Notes on a nanobody against a putative quinol monooxygenase

The starting design is a 113-residue nanobody (VHH) that lies against helices and a strand edge of a putative quinol monooxygenase from Rheinheimera. The structures, and every verdict on whether a change strengthens, weakens or preserves binding, are computed rather than measured.

Target sequence: MLTLVAEIVAEPGVAKQLKPLLEQLVGLTRKEYGCISYELYQESETHFLMFEEWLDQAALDKHMASVHFAEFNAAATQSNLLQQVKIRYLSRLN

Starting nanobody: DVQLQASGGGSVQAGGSLRLSCVASQNANTPMYRGWYRQVPGSQRERVALIYQSWYYLAGSVEGRFTISRDNAKNSIYLQMNNLKPEDSAVYYCRAGFKADYWGQGTQVTVSS

Here is the predicted structure of the unmutated complex.
């Protein structure tokens, strides 16, 4: 099982535009084979966290190659919504 | 289809810097993550850094010292390696993926005490 957190930082003033795109991404991603968890959190106006659990690396690779992931990134890029997204891999202790 | 050519490896003393480059044979506009892995003999390849548009990963062991970046006009990604340590010595491979998984031939980085 592969566990990660994506730290998603919106550009200033555009979080309202980013949030519905993230929610659409959640809905589509949860339908993927090998997606165990895909949970969106908001830490502040501009900072979001996606907690993710995947069956294995192959499942995550397929997610990153998916049409809906490409469409999310294209929409976010076209409107300059994302400042950065940092991925952190986690090891579960319990 | 996609060919990756890595360069910029070499020998430096601890505390030094190197910049690795990886040029792709095809246009970088295709949505494709790219990154760097490293391997010492007898070990598995270790994920060092990835980049895909605004998304990035840096291994905890290199955070604060290495920076990954891209130049779409040159179909290139870069790994800026600062404050190098002997444990960073490895063959560094660039990788590009999504539909198919492509690897470069690797470039040796050697950091001496």
């Amino acid at each position: 099982m592969l566990t990660l957190v994506a730290e998603i930082v919106a550009e200033p003033g555009v979080a309202k535009q980013l949030k519905p795109l993230l929610e659409q991404l959640v809905g589509l991603t949860r339908k993927e084979y090998g997606c165990i968890s895909y949970e969106l959190y908001q830490e502040s106006e501009t900072h979001f966290l996606m907690f993710e659990e995947w069956l294995d690396q192959a499942a995550l690779d397929k997610h990153m190659a998916s049409v809906h992931f490409a469409e999310f990134n294209a929409a976010a890029t076209q409107s300059n919504l994302l400042q950065q997204v940092k991925i952190r891999y986690l090891s579960r202790l319990n | 289809d996609v060919q990756l050519q890595a360069s910029g490896g070499g020998s430096v003393q601890a505390g030094g810097s190197l910049r690795l480059s990886c040029v792709a044979s095809q246009n970088a506009n295709t949505p494709m993550y790219r990154g760097w892995y490293r391997q010492v003999p007898g070990s598995q390849r270790e994920r060092v850094a990835l980049i895909y548009q605004s998304w990035y990963y840096l291994a905890g062991s290199v955070e604060g010292r290495f920076t990954i970046s891209r130049d779409n006009a040159k179909n290139s990604i870069y790994l800026q390696m600062n404050n190098l340590k002997p444990e960073d010595s490895a063959v560094y491979y660039c990788r590009a993926g999504f539909k198919a998984d492509y690897w470069g031939q690797g470039t040796q980085v050697t950091v001496s005490s």

Numbering is sequential along each chain and follows no antibody scheme. In the binder's CDR2, Ser54 and Tyr56 pair backbone to backbone with the target strand carrying Val85 and Ile87, while Tyr52, Trp55 and Tyr57 rest on largely hydrophobic surface nearby. In CDR3, Arg95 forms a salt bridge with target Asp61, and Phe98 covers target Met64 and Ala65. From the framework, Arg47 reaches target Gln57 and Tyr89, and Glu63 pairs with target Lys86. Each step modifies the template, the best design so far, and is compared with it.

Step 1 combines W55Y and Y56I. Trp55 touches target Ala6, Phe69, Val85 and Ile87 and hydrogen bonds to Asn73, while Tyr56 lies along target residues 84 to 86. Predicted binding is much weaker, and no reliable pose emerges. Both side chains shrink, but their effects cannot be separated here.

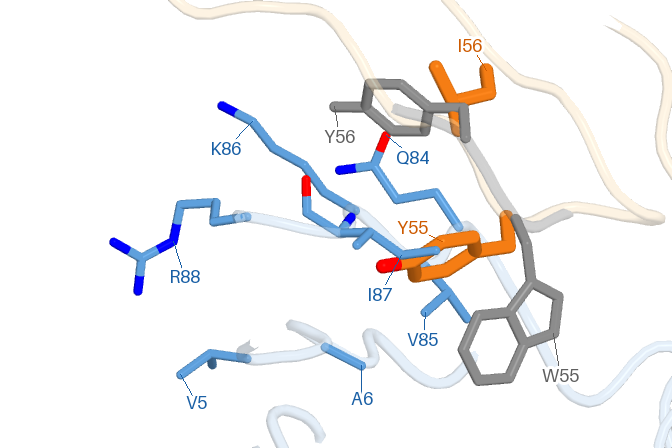
W55Y and Y56I laid onto the template's pose, with old side chains in gray, new ones in orange, and target residues including Ala6, Val85 and Ile87 in blue. Only one of the repeated predictions is pictured each time, with dashes for its possible hydrogen bonds; only those that persist from model to model count as bonds in the text.

Step 2 makes Y52N, replacing a ring that rests on target Phe69. The variant is predicted to bind far worse and cannot be placed with confidence. A short polar amide is probably a poor substitute for a ring on this hydrophobic patch.

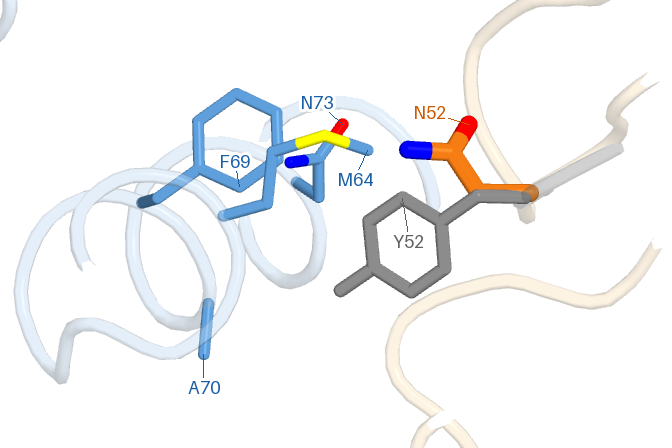
Y52N laid onto the template's pose, near target Met64, Phe69 and Asn73.

Step 3 pairs S54K with W55Y. Ser54 offers only a backbone hydrogen bond to target Val85, and Trp55 sits between target Phe69 and the strand. The pair comes out far ahead in the prediction and becomes the template. Lys54 keeps the backbone bond, lies against target Leu82 and hydrogen bonds to that residue's backbone. Tyr55 touches target Phe69, Asn73 and Val85, preserving the bond to Asn73. The added hold on Leu82 may explain the gain, though neither change is isolated. Since Tyr55 is acceptable here, suspicion for step 1 shifts toward Y56I.

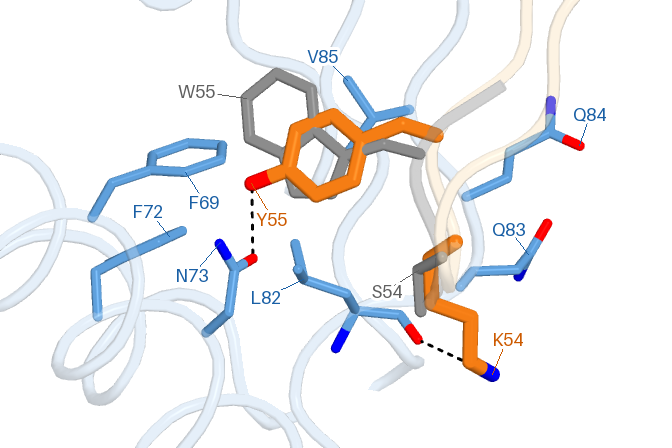
S54K and W55Y with target Phe69, Asn73, Leu82 and Val85.

Step 4 tries Y52R at the ring beside target Phe69. The change is predicted to be very harmful. Arg52 reaches target Met64 and hydrogen bonds to its backbone, but leaves Phe69. The new bond apparently cannot repay the loss of aromatic packing.

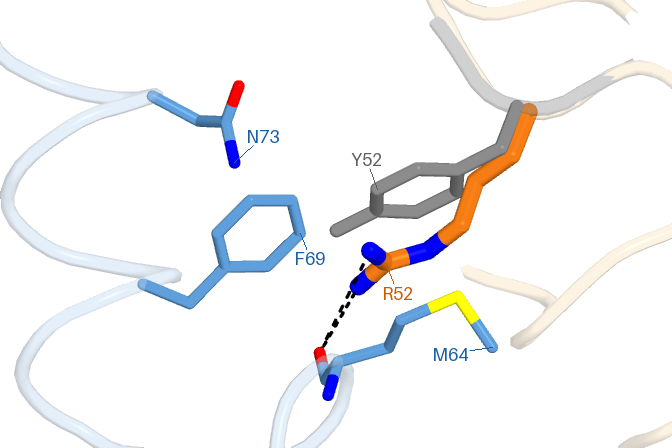
Y52R with target Met64, Phe69 and Asn73.

Step 5 makes Y52A and Y56I, replacing the rings on target Phe69 and along the target strand. This is a much poorer predicted binder, with no dependable pose. Both changes echo earlier losses, so either could be responsible.

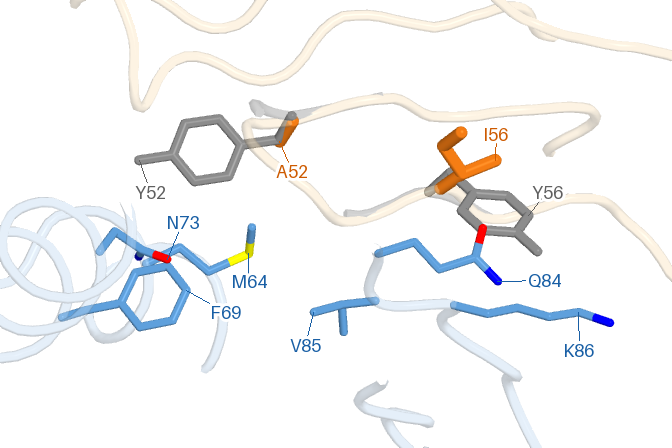
Y52A and Y56I laid onto the template's pose, near target Phe69, Gln84 and Lys86.

Step 6 introduces K54I and Y55M. Lys54 holds target Leu82 and Val85, and Tyr55 meets target Phe69, Asn73 and Val85. The variant falls far behind in the prediction. Ile54 touches Leu82 but lacks both of the lysine's hydrogen bonds. Met55 finds hydrophobic partners in target Met64, Phe69, Val85 and Ile87, yet gives up Asn73. The missing polar anchors are a plausible cause, without showing which change is to blame.

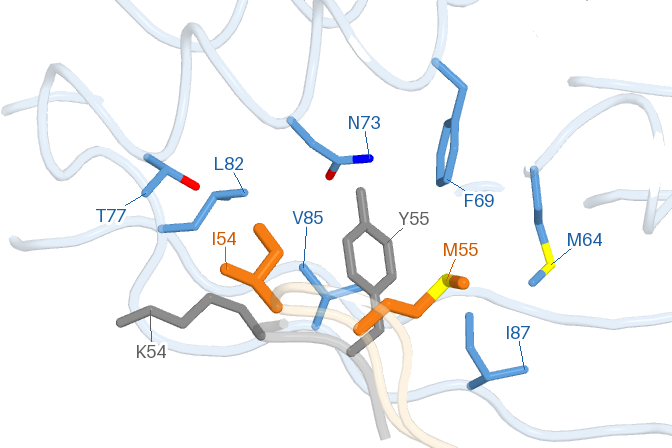
K54I and Y55M with target Phe69, Asn73, Leu82 and Val85.

Step 7 is K54W alone, at the lysine that hydrogen bonds to target Leu82. Predicted binding is weaker. Trp54 keeps the strand pairing and leans on target Thr77 and Leu82, and binder Gln53 now touches target Asn73. The bond to Leu82 is gone, and the bulky ring may fit too poorly to compensate.

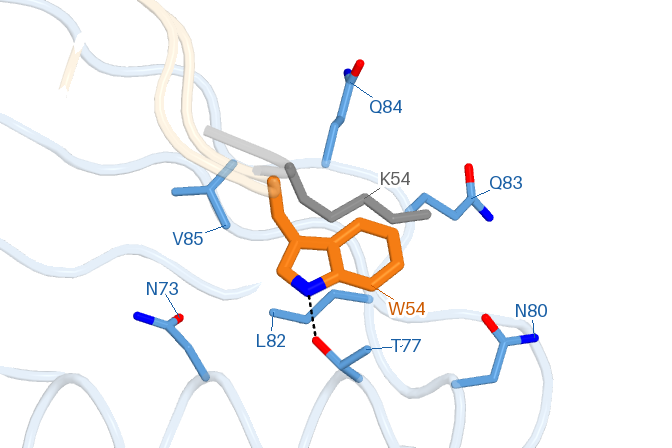
K54W with target Thr77, Leu82 and Val85.

Step 8 joins Y52S and Y55R. Both tyrosines touch target Phe69, and Tyr55 also bonds to target Asn73. The design is predicted to bind far worse, and its placement is uncertain. Putting polar side chains in place of both rings probably strips the cover from Phe69.

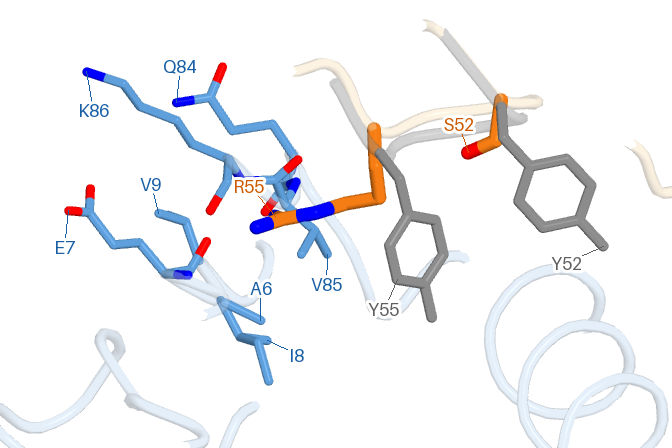
Y52S and Y55R laid onto the template's pose, with target Ala6, Ile8 and Val85.

Step 9 makes Y33M in CDR1 and L50Q in CDR2. Tyr33 only grazes target Asp61, and Leu50 scarcely reaches target Tyr89. The pair is predicted to be helpful and is carried forward. Met33 settles against target Met64, and Gln50 both touches and hydrogen bonds to Tyr89. The salt bridge from binder Arg95 to Asp61, seen at the start, also returns. Turning marginal contacts into chemically matched ones likely accounts for the gain, though each change's share is unknown.

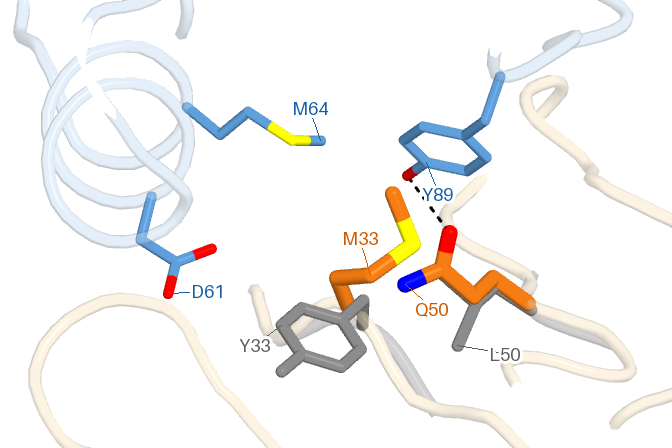
Y33M and L50Q with target Asp61, Met64 and Tyr89.

Step 10 combines Y52I and R95K, altering the ring on target Phe69 and the partner of target Asp61. Predicted binding is far weaker. Ile52 merely brushes target Met64, Lys95 makes no lasting contact, and binder Gln50 loses its bond to target Tyr89. Keeping hydrophobicity and charge seems insufficient when shape and reach change.

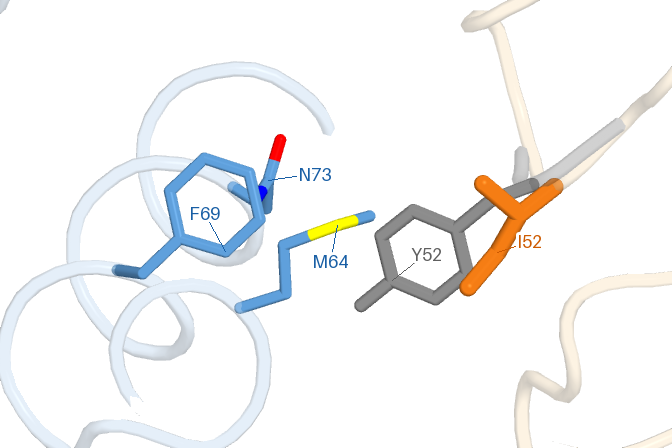
Y52I with target Met64, Phe69 and Asn73.

Step 11 tests Y52F with Y57W. Tyr52 rests on target Phe69, and Tyr57 on target Ile87 and Tyr89. The result is a much poorer predicted binder with no trustworthy pose, although both positions stay aromatic. The missing hydroxyl at 52 or the larger ring at 57 could be the cause.

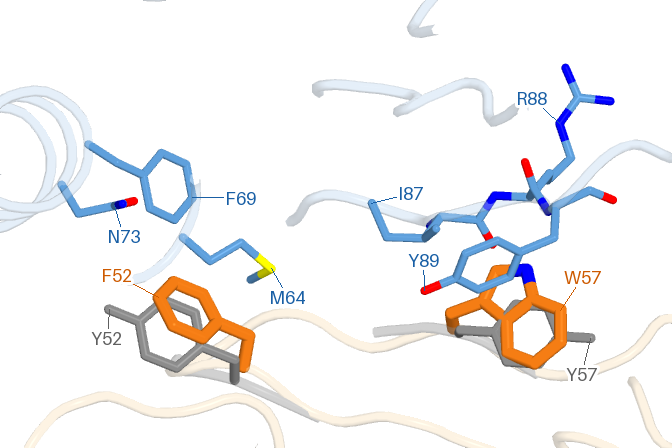
Y52F and Y57W laid onto the template's pose, near target Phe69, Ile87 and Tyr89.

Step 12 makes Y55H and Y57V. Tyr55 sits among target Phe69, Asn73 and Val85, while Tyr57 covers target Ile87 and Tyr89. Together they are predicted to be very harmful. No new contacts can be assigned reliably, but both smaller side chains would be expected to bury less hydrophobic surface.

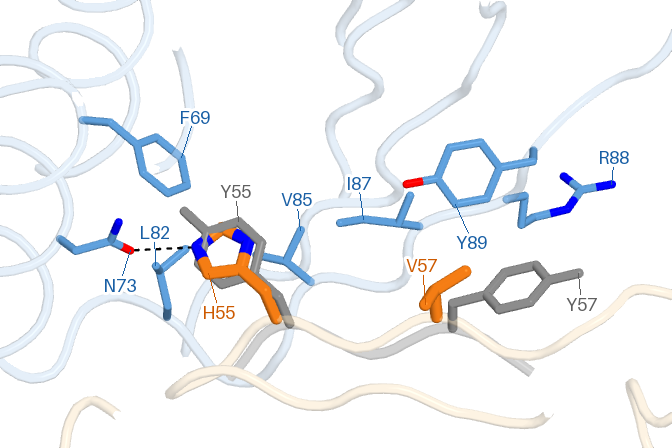
Y55H and Y57V with target Phe69, Asn73, Ile87 and Tyr89.

Step 13 makes K54I by itself, replacing the lysine that lies on target Leu82 and bonds to its backbone. It is predicted to bind better and becomes the template. Ile54 nestles against target Leu82, Gln84 and Val85 and keeps the backbone bond to Val85. Elsewhere, binder Tyr52 gains a hydrogen bond to the backbone of target Met64, while binder Phe98 loses touch with Met64. A beta-branched hydrophobic residue suits a strand, which may outweigh the lysine's lost bond. This points to Y55M as the problem in step 6, although the template was different then.

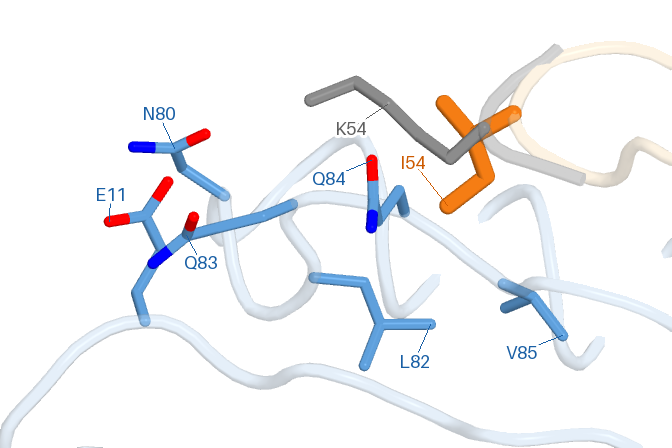
K54I with target Leu82, Gln84 and Val85.

Step 14 applies Y56I and Y57I to the rings that line the target strand from Gln84 to Tyr89. The variant comes out far behind in the prediction, without a convincing pose. Isoleucine's preference for strands apparently does not replace the broad surface of these rings.

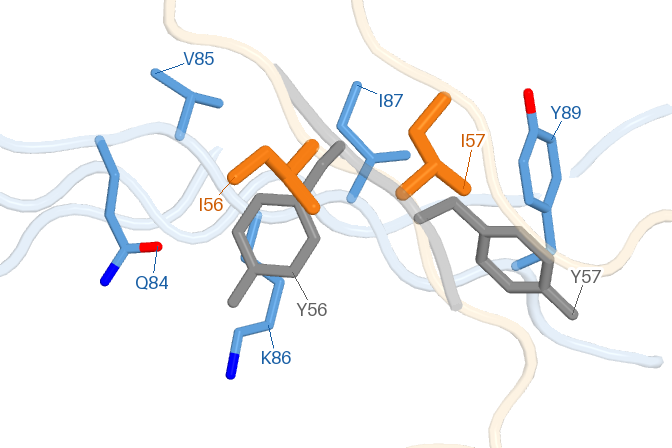
Y56I and Y57I with target Gln84, Lys86, Ile87 and Tyr89.

Step 15 pairs Y57W with F98R. Tyr57 touches target Ile87 and Tyr89, and Phe98 touches target Ala65. Predicted binding is much weaker. Trp57 keeps the same partners, and Arg98 touches target Met64 and forms a salt bridge with Asp61. However, binder Met33 leaves Met64, and binder Arg47 loses target Gln57 and Tyr89. The new side chains may displace useful neighbours, at a cost the salt bridge does not cover.

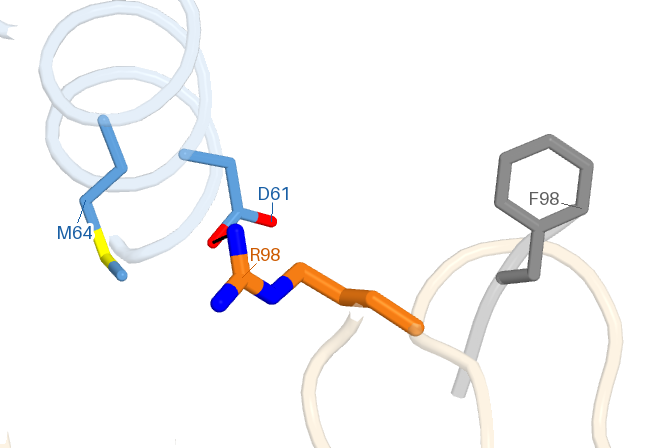
F98R with target Asp61 and Met64, the old binder laid onto the new pose.

Step 16 introduces I54P and Y57L. Ile54 packs around target Leu82 and pairs with Val85, and Tyr57 lies on target Ile87 and Tyr89. The design is predicted to bind far worse and has no well-defined pose. Proline lacks a backbone amide hydrogen and could disrupt the strand pairing, though losing the ring at 57 may also matter.

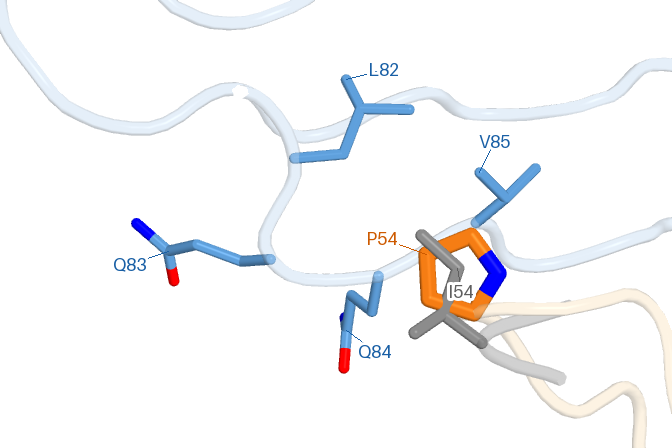
I54P laid onto the template's pose, beside target Leu82, Gln84 and Val85.

Step 17 makes I54F and G97E. Ile54 contacts target Leu82, Gln84 and Val85, and Gly97 in CDR3 is just within reach of target Asp61. The combination is predicted to be very harmful. Phe54 keeps the strand pairing and extends to target Asn73 and Ala76, while Glu97 puts a negative charge beside Asp61. Binder Gln50 and Phe98 lose their packing, and binder Tyr52 loses its bond to target Met64. Charge repulsion is a likely contributor, but the bulk at 54 cannot be excluded.

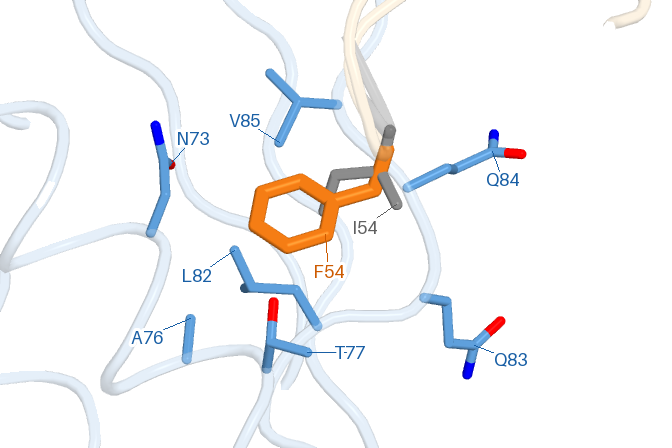
I54F with target Asn73, Ala76, Leu82 and Val85.

The best design is the template from step 13. It carries Y33M, L50Q, S54I and W55Y relative to the start and is a far better predicted binder, with a confidently modelled interface.

Final nanobody: DVQLQASGGGSVQAGGSLRLSCVASQNANTPMMRGWYRQVPGSQRERVAQIYQIYYYLAGSVEGRFTISRDNAKNSIYLQMNNLKPEDSAVYYCRAGFKADYWGQGTQVTVSS

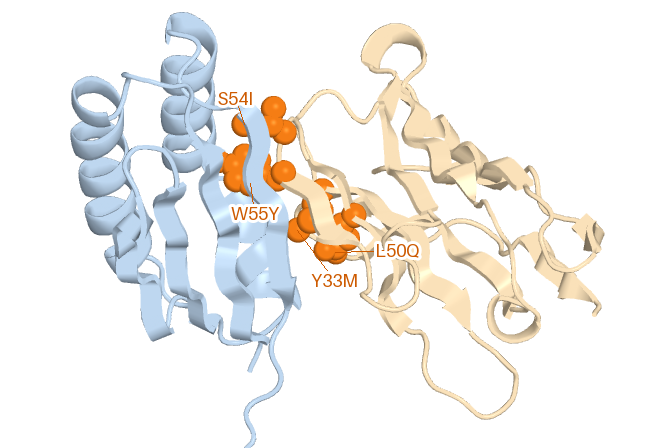
The whole final complex, with the target in pale blue, the binder in pale orange and the side chains that differ from the start as orange spheres.

The predictions favor a binder whose CDR2 backbone pairs with target Val85 and Ile87 through positions 54 and 56. At 54 they prefer isoleucine, packed against target Leu82, to lysine, and lysine to tryptophan. Around it they favor tyrosines: at 52 for target Met64 and Phe69, at 55 for target Phe69 and a hydrogen bond to Asn73, at 56 along the strand, and at 57 over target Ile87 and Tyr89. The case for Tyr52 is the most direct, since the other three were changed only in pairs.

At the edges, the favored design has Met33 on target Met64 together with Gln50 bonded to target Tyr89. It keeps Arg47 at target Gln57 and Tyr89, Phe98 on target Ala65, and the salt bridges from Arg95 and Glu63 to target Asp61 and Lys86. The predictions argue against trading the tyrosines for smaller, aliphatic or charged residues. With less certainty, they also disfavor proline at 54, tryptophan at 57, lysine at 95, arginine at 98, and more negative charge near target Asp61, which already has binder Asp101 close by.